Interviewer: How does a small protein grip a surface where greasy helical patches lie among charged and polar side chains? That is the problem posed by this site on the SUF system Fe-S cluster assembly regulator from Gammaproteobacteria.

The target sequence is: MLKLSRLTDYAAVVMAQIARHAHASHAAADLAEAVQLPHPTVSKTLKMLARAGLLVSQRGAQGGYRLARPASQITAADIIAAIEGPCHDRMQPSRRGLRACRYLRCGG

The starting 85-residue minibinder is: SERNFIIRVLMLELIIIVASKTEIEEKEFYYIKRIGVLGRDSKSQKIGYNKLKNIAEKYRDKVFTEEEKEIIKEILKAIKKLLNQ

Co-folded model of the target and the binder:
């Protein structure tokens, strides 16, 4: 059966929060408060998303996270892969502009 | 269920695009996240779909590029089809 973990749900919510203010840098603590999730959970998802290249992080007084590319270029498949790992049985390579249809084919 | 999984994936793509370009009031955005993304039942998914659809339509010609409008149109059509099965 096809299931997404709770961690993937949290990552998507965090990504949506960052996307609302895409030109700002977002501290982990501020994101945790905004999405109403525990700080350790949010920190974990942020690190995984950054490792996958979906976020960039900065250090210092202006530190935090921001999107690595425009929100329109980030797919659910990218987020799922960042949290769940690559899914050969769930995903197919997508054509640009038909992103939604690939999930129907991969989920099979 | 495969239908529920696909709806959730499509909802994730939709909320990220819409949230990136529209000014949704904080209370409305929290509600959409809680119902539309974190909800796992058909009723919650229909509510989230309708709210995101209404926001996307309200701002369609104001903030979205032609490419983004097509992506949103495809996503909304796919979700509606799955919810009606």
């Amino acid at each position: 059966m096809l299931k997404l973990s709770r961690l993937t749900d949290y990552a998507a919510v965090v990504m949506a929060q960052i996307a609302r203010h895409a030109h700002a840098s977002h501290a982990a603590a501020d994101l945790a408060e905004a999405v109403q999730l525990p700080h350790p959970t949010v920190s974990k998802t942020l690190k995984m998303l950054a490792r996958a290249g979906l976020l960039v992080s900065q250090r210092g007084a202006q530190g935090g996270y921001r999107l690595a590319r425009p929100a329109s270029q980030i797919t659910a498949a990218d987020i799922i892969a960042a949290i769940e790992g690559p899914c050969h049985d769930r995903m197919q390579p997508s054509r640009r502009g038909l992103r939604a249809c690939r999930y129907l084919r991969c989920g099979g | 269920s495969e239908r529920n999984f696909i709806i959730r994936v499509l909802m994730l793509e939709l909320i990220i695009i819409v949230a990136s370009k529209t000014e949704i009031e904080e209370k409305e955005f929290y509600y959409i996240k809680r119902i539309g993304v974190l909800g796992r039942d058909s009723k919650s998914q229909k509510i989230g779909y309708n709210k995101l659809k209404n926001i996307a339509e309200k701002y369609r010609d104001k903030v979205f590029t032609e490419e983004e409008k097509e992506i949103i149109k495809e996503i909304l059509k796919a979700i509606k089809k799955l919810l009606n099965q």

Designer: It has to cover the nonpolar patches while giving the polar groups suitable partners. Every structure and outcome here is computed, and none is measured. Each trial is compared with the parent, the best design so far.

Interviewer: What does Leu10 to His do in the binder's first helix?

Designer: Predicted affinity stays level, so the parent stands. Leucine only grazes the target's Ala100 and histidine finds no steady partner, suggesting little is at stake here.

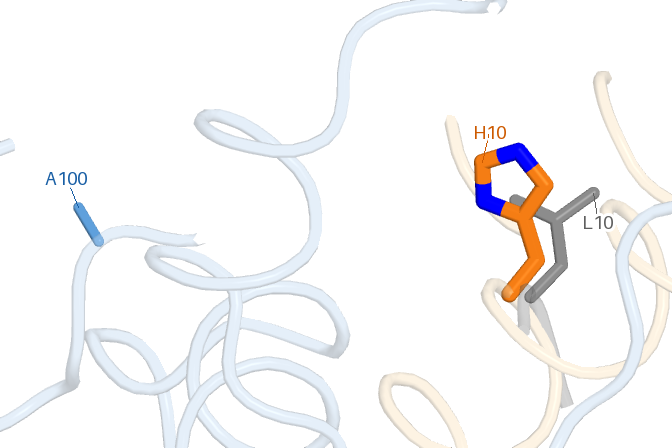
Leu10 to His near the target's Ala100, with the old side chain gray, the new one orange and target residues blue. These views use one predicted model apiece and draw its polar contacts as dashes; the text follows the consensus of the predictions, so the two can differ.

Interviewer: And Glu13 to Gln, in the same helix?

Designer: It scores about the same and is not kept. Glutamate packs against the target's Thr75 and Ala76 and hydrogen-bonds to the Ala76 backbone. Glutamine keeps that bond and adds one to the target's Ile74 backbone, so the charge seems dispensable.

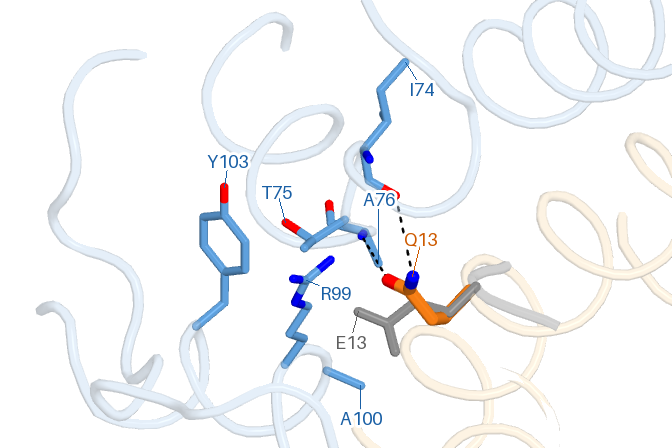
Glu13 to Gln beside the target's Ile74, Thr75 and Ala76.

Interviewer: What about Glu2 to Ser, Ile17 to Asp and Phe29 to Gln together?

Designer: Predicted affinity falls sharply, with no reliable pose. In the parent, Glu2 and Ile17 have little or no target contact, while Phe29, in the second helix, lies against the target's Ala16, Gln17 and Arg20. Losing that ring could be costly, as could putting a charge in place of isoleucine, but the effects cannot be separated.

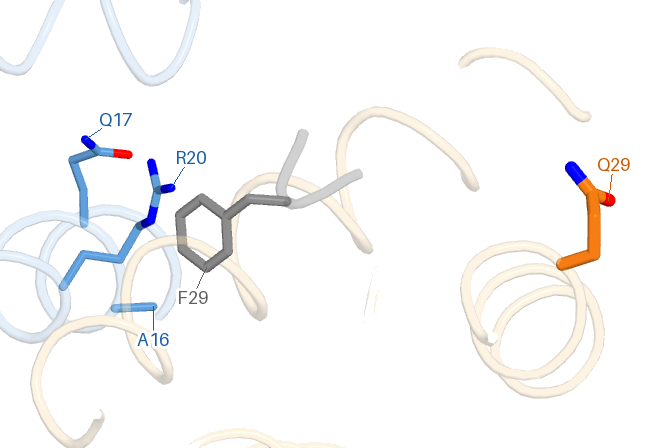
Phe29 to Gln, laid onto the parent's pose, by the target's Ala16, Gln17 and Arg20.

Interviewer: Suppose Glu2, Ala19 and Phe29 all go to Tyr?

Designer: That is expected to hurt, and the binder's placement becomes uncertain. Its Ala19, in the first helix, skims the target's Ala16 and Arg20, which its Phe29 also covers. Extra bulk may crowd that patch, though no single substitution can be blamed.

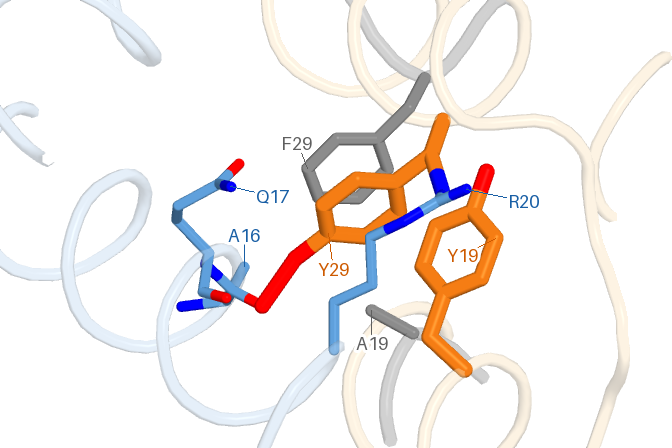
Phe29 to Tyr and Ala19 to Tyr around the target's Ala16, Gln17 and Arg20.

Interviewer: How about Glu25 to Asp, in the loop between those helices?

Designer: No change in affinity is expected, and the parent stays. Either acid merely brushes the target's Arg20, so length seems to matter little.

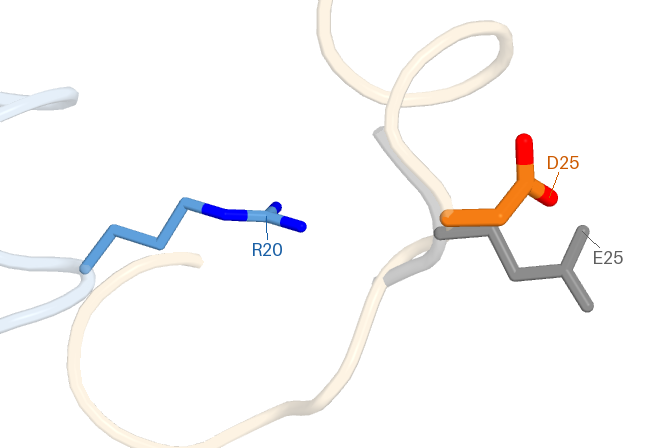
Glu25 to Asp near the target's Arg20.

Interviewer: What happens with Glu13 to Ala?

Designer: It scores level with the parent and is set aside. Alanine gives up the hydrogen bond to the target's Ala76 and packs on the target's Leu104 instead. The pose shifts, trading some first-helix packing for contacts with the target's Arg20, which may compensate.

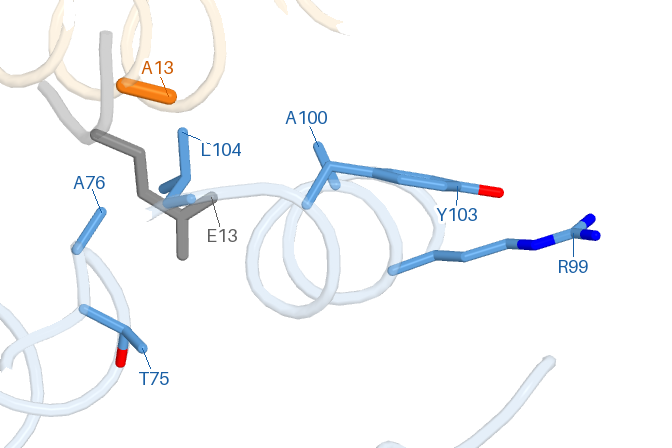
Glu13 to Ala among the target's Thr75, Ala76, Tyr103 and Leu104.

Interviewer: And Glu70 to Lys, in the fourth helix?

Designer: Predicted affinity holds steady, so the parent does too. Neither residue has a lasting target contact, which probably explains why reversing the charge is tolerated.

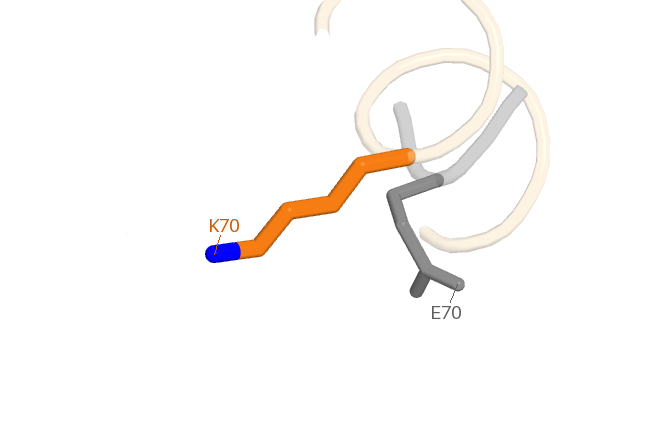
Glu70 to Lys, with no target residue close enough to draw.

Interviewer: What of Lys33 to Phe, in the second helix?

Designer: It is expected to reduce affinity, and no trustworthy pose emerges. Lysine hydrogen-bonds to the target's Gln17. A rigid phenyl ring cannot supply that bond, a plausible reason for the loss.

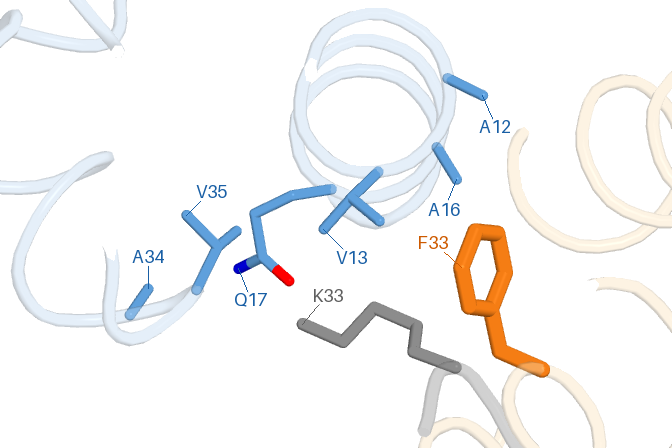
Lys33 to Phe near the target's Val13, Gln17 and Ala34.

Interviewer: And Lys27 to Ser, earlier in that helix?

Designer: This scores above the parent and replaces it. Neither side chain has a steady target contact, so the effect appears indirect. The pose shifts: the binder's Lys33 now hydrogen-bonds to the target's Ala34 backbone, and the backbone of its Val37 to the target's Arg6, while its Leu12, Ile15 and Ile16 lose some packing. The contacts do not reveal why serine prompts this.

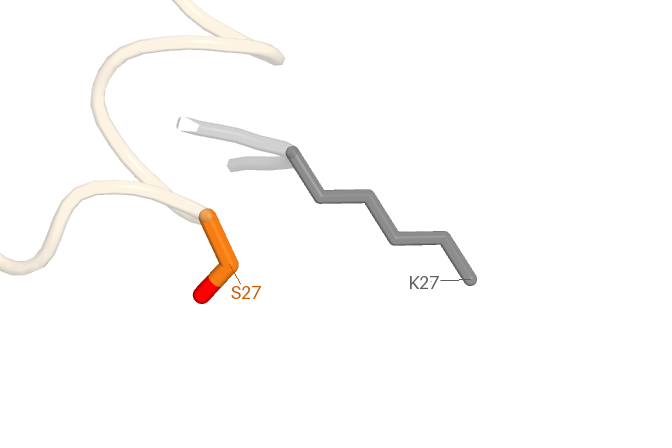
Lys27 to Ser, with no target residue within drawing range.

Interviewer: What does Ile35 to Arg do, further along?

Designer: Predicted affinity falls, so it is dropped. Neither residue engages the target steadily, but the pose moves and the binder's Lys33 and Val37 lose their new hydrogen bonds. Isoleucine may help hold this helix in position.

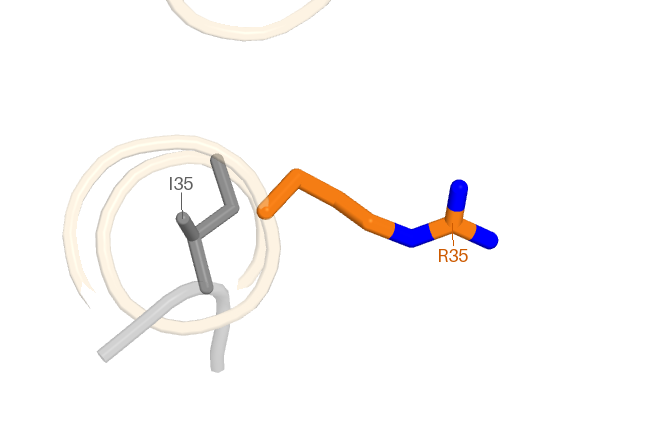
Ile35 to Arg, with no target residue near enough to show.

Interviewer: And Arg40 to Tyr, in the following loop?

Designer: It scores far below the parent, without a dependable pose. Arginine forms a salt bridge with the target's Asp9 and hydrogen-bonds to the backbone of the target's Leu4 and Ser5, despite the like charge of the target's Arg6 nearby. Tyrosine lacks both the charge and the fan of hydrogen-bond donors, so it probably cannot anchor this loop.

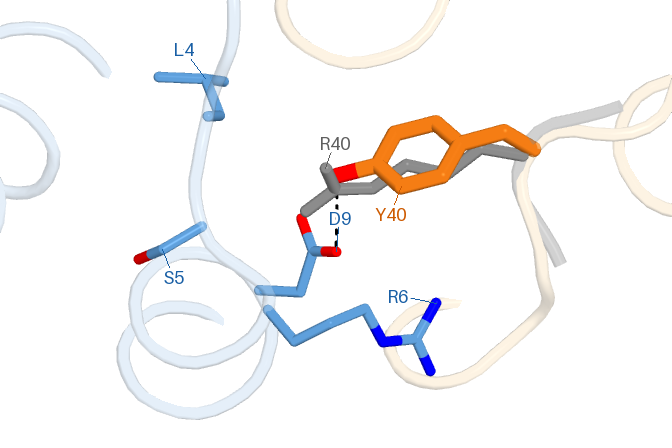
Arg40 to Tyr beside the target's Leu4, Ser5, Arg6 and Asp9.

Interviewer: What about Leu12 to Ile, Ile16 to Leu and Tyr31 to Val together?

Designer: They are expected to enhance affinity, and all carry forward. In the first helix, Leu12 only grazes the target, whereas isoleucine packs on the target's Ala12 and Ala76. At binder position 16, leucine keeps contact with the target's Ile79 and trades Ala12 for Ala76. Position 31 makes no steady contact either way. The binder's Tyr30 and Arg34 also gain hydrogen bonds to the target's Gln36 and Val35 backbone, respectively. Different branching may fit the nonpolar patch better, but the credit belongs to the set.

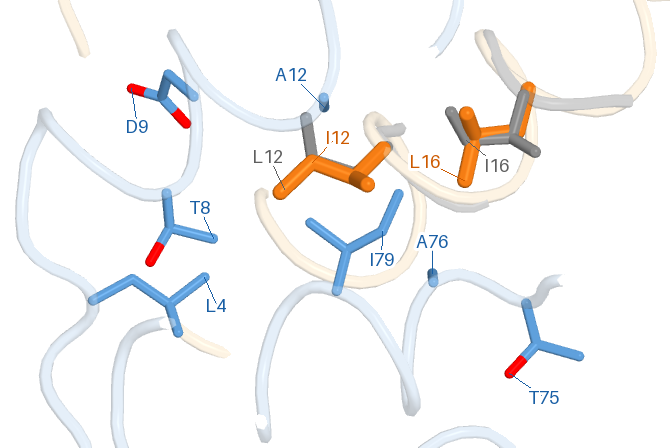
Ile16 to Leu and Leu12 to Ile against the target's Ala12, Ala76 and Ile79.

Interviewer: How does Ala19 to Leu fare?

Designer: It is expected to hurt, and alanine stays. Leucine still only skims the target's Ala16 and Arg20, while the pose shifts and the binder's Tyr30, Lys33 and Arg34 lose hydrogen bonds. Bulk here may push the partners out of register, which would also fit the earlier tyrosine variant.

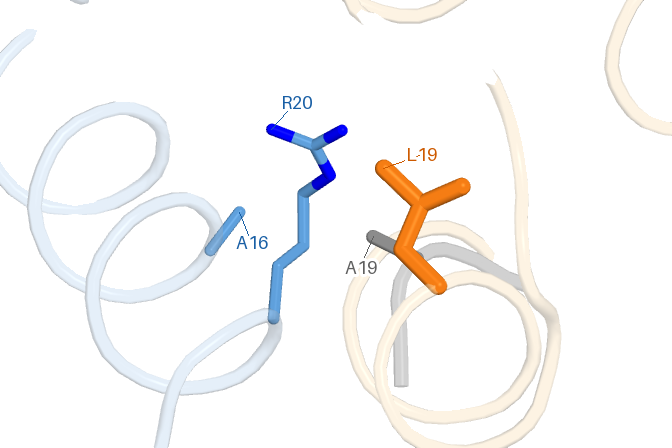
Ala19 to Leu near the target's Ala16 and Arg20.

Interviewer: And Glu26 to Trp, early in the second helix?

Designer: Predicted affinity falls steeply, so the parent stands. Tryptophan packs on the target's Val13, Ala16, Gln17 and Arg20 and hydrogen-bonds to that Gln17. However, glutamate's salt bridge with the target's Arg20 is gone, the pose shifts, and the binder's Phe29 loses packing. The new ring seems to compete for a surface that was already well covered.

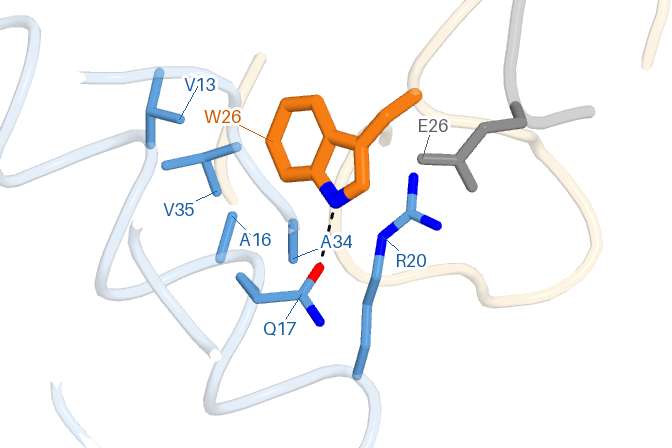
Glu26 to Trp, with the old binder laid onto the new pose, by the target's Val13, Ala16, Gln17 and Arg20.

Interviewer: What about Thr22 to Ser, in the preceding loop?

Designer: It scores much like the parent and is not adopted. Both residues only brush the target's Arg20. The binder's Tyr30 and Arg34 lose their hydrogen bonds without evident cost, so those bonds may not be decisive.

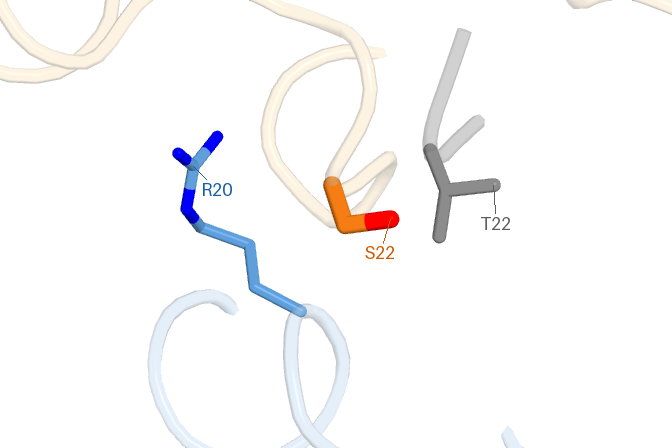
Thr22 to Ser near the target's Arg20.

Interviewer: And Phe5 to Tyr, in the first helix?

Designer: Predicted affinity rises, making this the new parent. Both rings pack on the target's Leu2, Lys3 and Leu4, but tyrosine touches the target's His88 in place of Leu104. A polar tip may suit that neighborhood, although no new hydrogen bond appears.

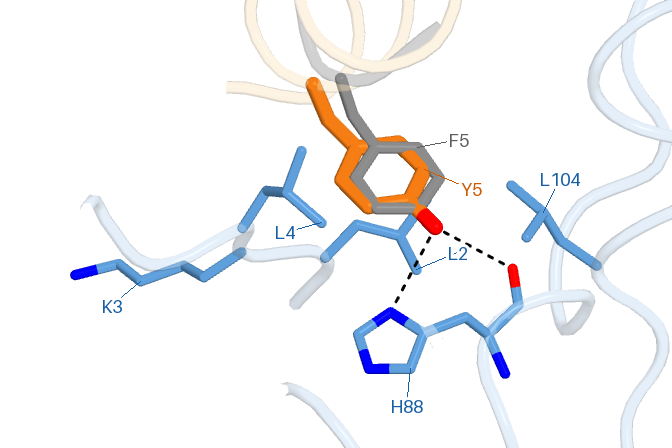
Phe5 to Tyr among the target's Leu2, Lys3, Leu4, His88 and Leu104.

Interviewer: What does Glu74 to Tyr do in the fourth helix?

Designer: It scores below the parent and is discarded. Glutamate forms a salt bridge with the target's Arg99, whereas tyrosine rests on the target's Gly97. That packing seems a poor exchange for a charge pair.

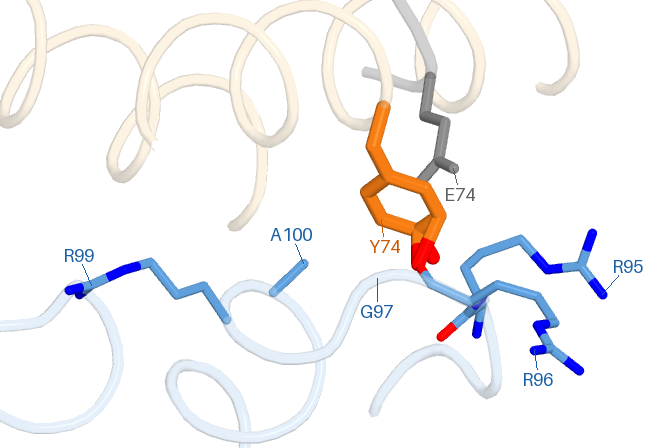
Glu74 to Tyr near the target's Gly97 and Arg99.

Interviewer: And Glu13 to Asn?

Designer: It is expected to help, and it is kept. In this parent, glutamate only grazes the target's Ala76 and Tyr103. Asparagine does likewise and also brushes the target's Leu104, which hardly explains the gain. Glutamine and alanine made no difference in an earlier parent, so removing the charge is not a sufficient explanation either.

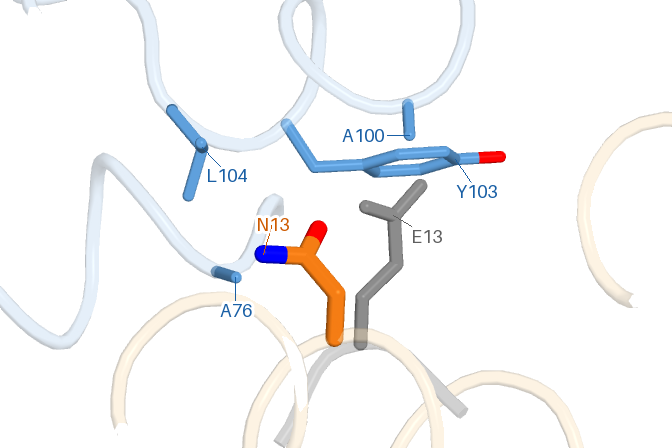
Glu13 to Asn near the target's Ala76, Tyr103 and Leu104.

Interviewer: Which design comes out best overall?

Designer: The one carrying Phe5 to Tyr, Leu12 to Ile, Glu13 to Asn, Ile16 to Leu, Lys27 to Ser and Tyr31 to Val. Its predicted affinity is far above the start's, and its interface is confidently modelled.

Its sequence is: SERNYIIRVLMINLILIVASKTEIEESEFYVIKRIGVLGRDSKSQKIGYNKLKNIAEKYRDKVFTEEEKEIIKEILKAIKKLLNQ

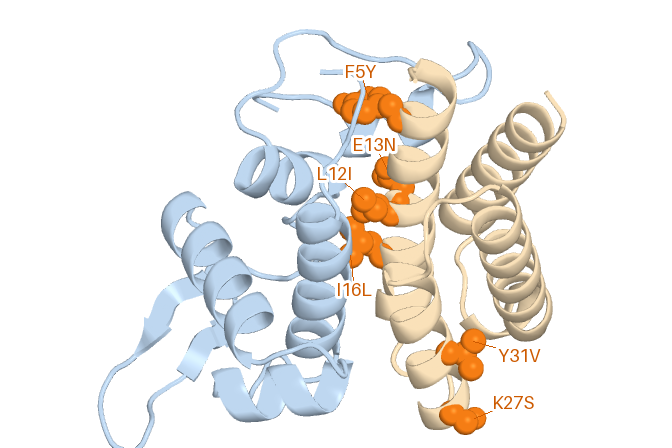
The final complex, with the target pale blue, the binder pale orange and side chains that differ from the start as orange spheres.

Interviewer: So what does this target want from a binder?

Designer: On the binder's first helix, the predictions favor tyrosine at 5 against the target's Leu2 to Leu4, and aliphatic side chains at 9, 12 and 16 over its Ala12, Ala76, Ile79 and Ile80. They also favor asparagine at 13 and a small residue at 19. On the second helix, Phe29 covers the target's Ala16, Gln17 and Arg20, and Lys33 supplies hydrogen bonds. Complementary charges complete the interface: the binder's Arg8 and Arg40 pair with the target's Asp9, and its Glu26 with the target's Arg20.

The predictions disfavor aromatic replacements for the binder's Glu26, Lys33, Arg40 or Glu74, even where the ring finds new packing. They also favor serine at 27 and keeping isoleucine at 35, positions that seem to influence the pose without steadily touching the target.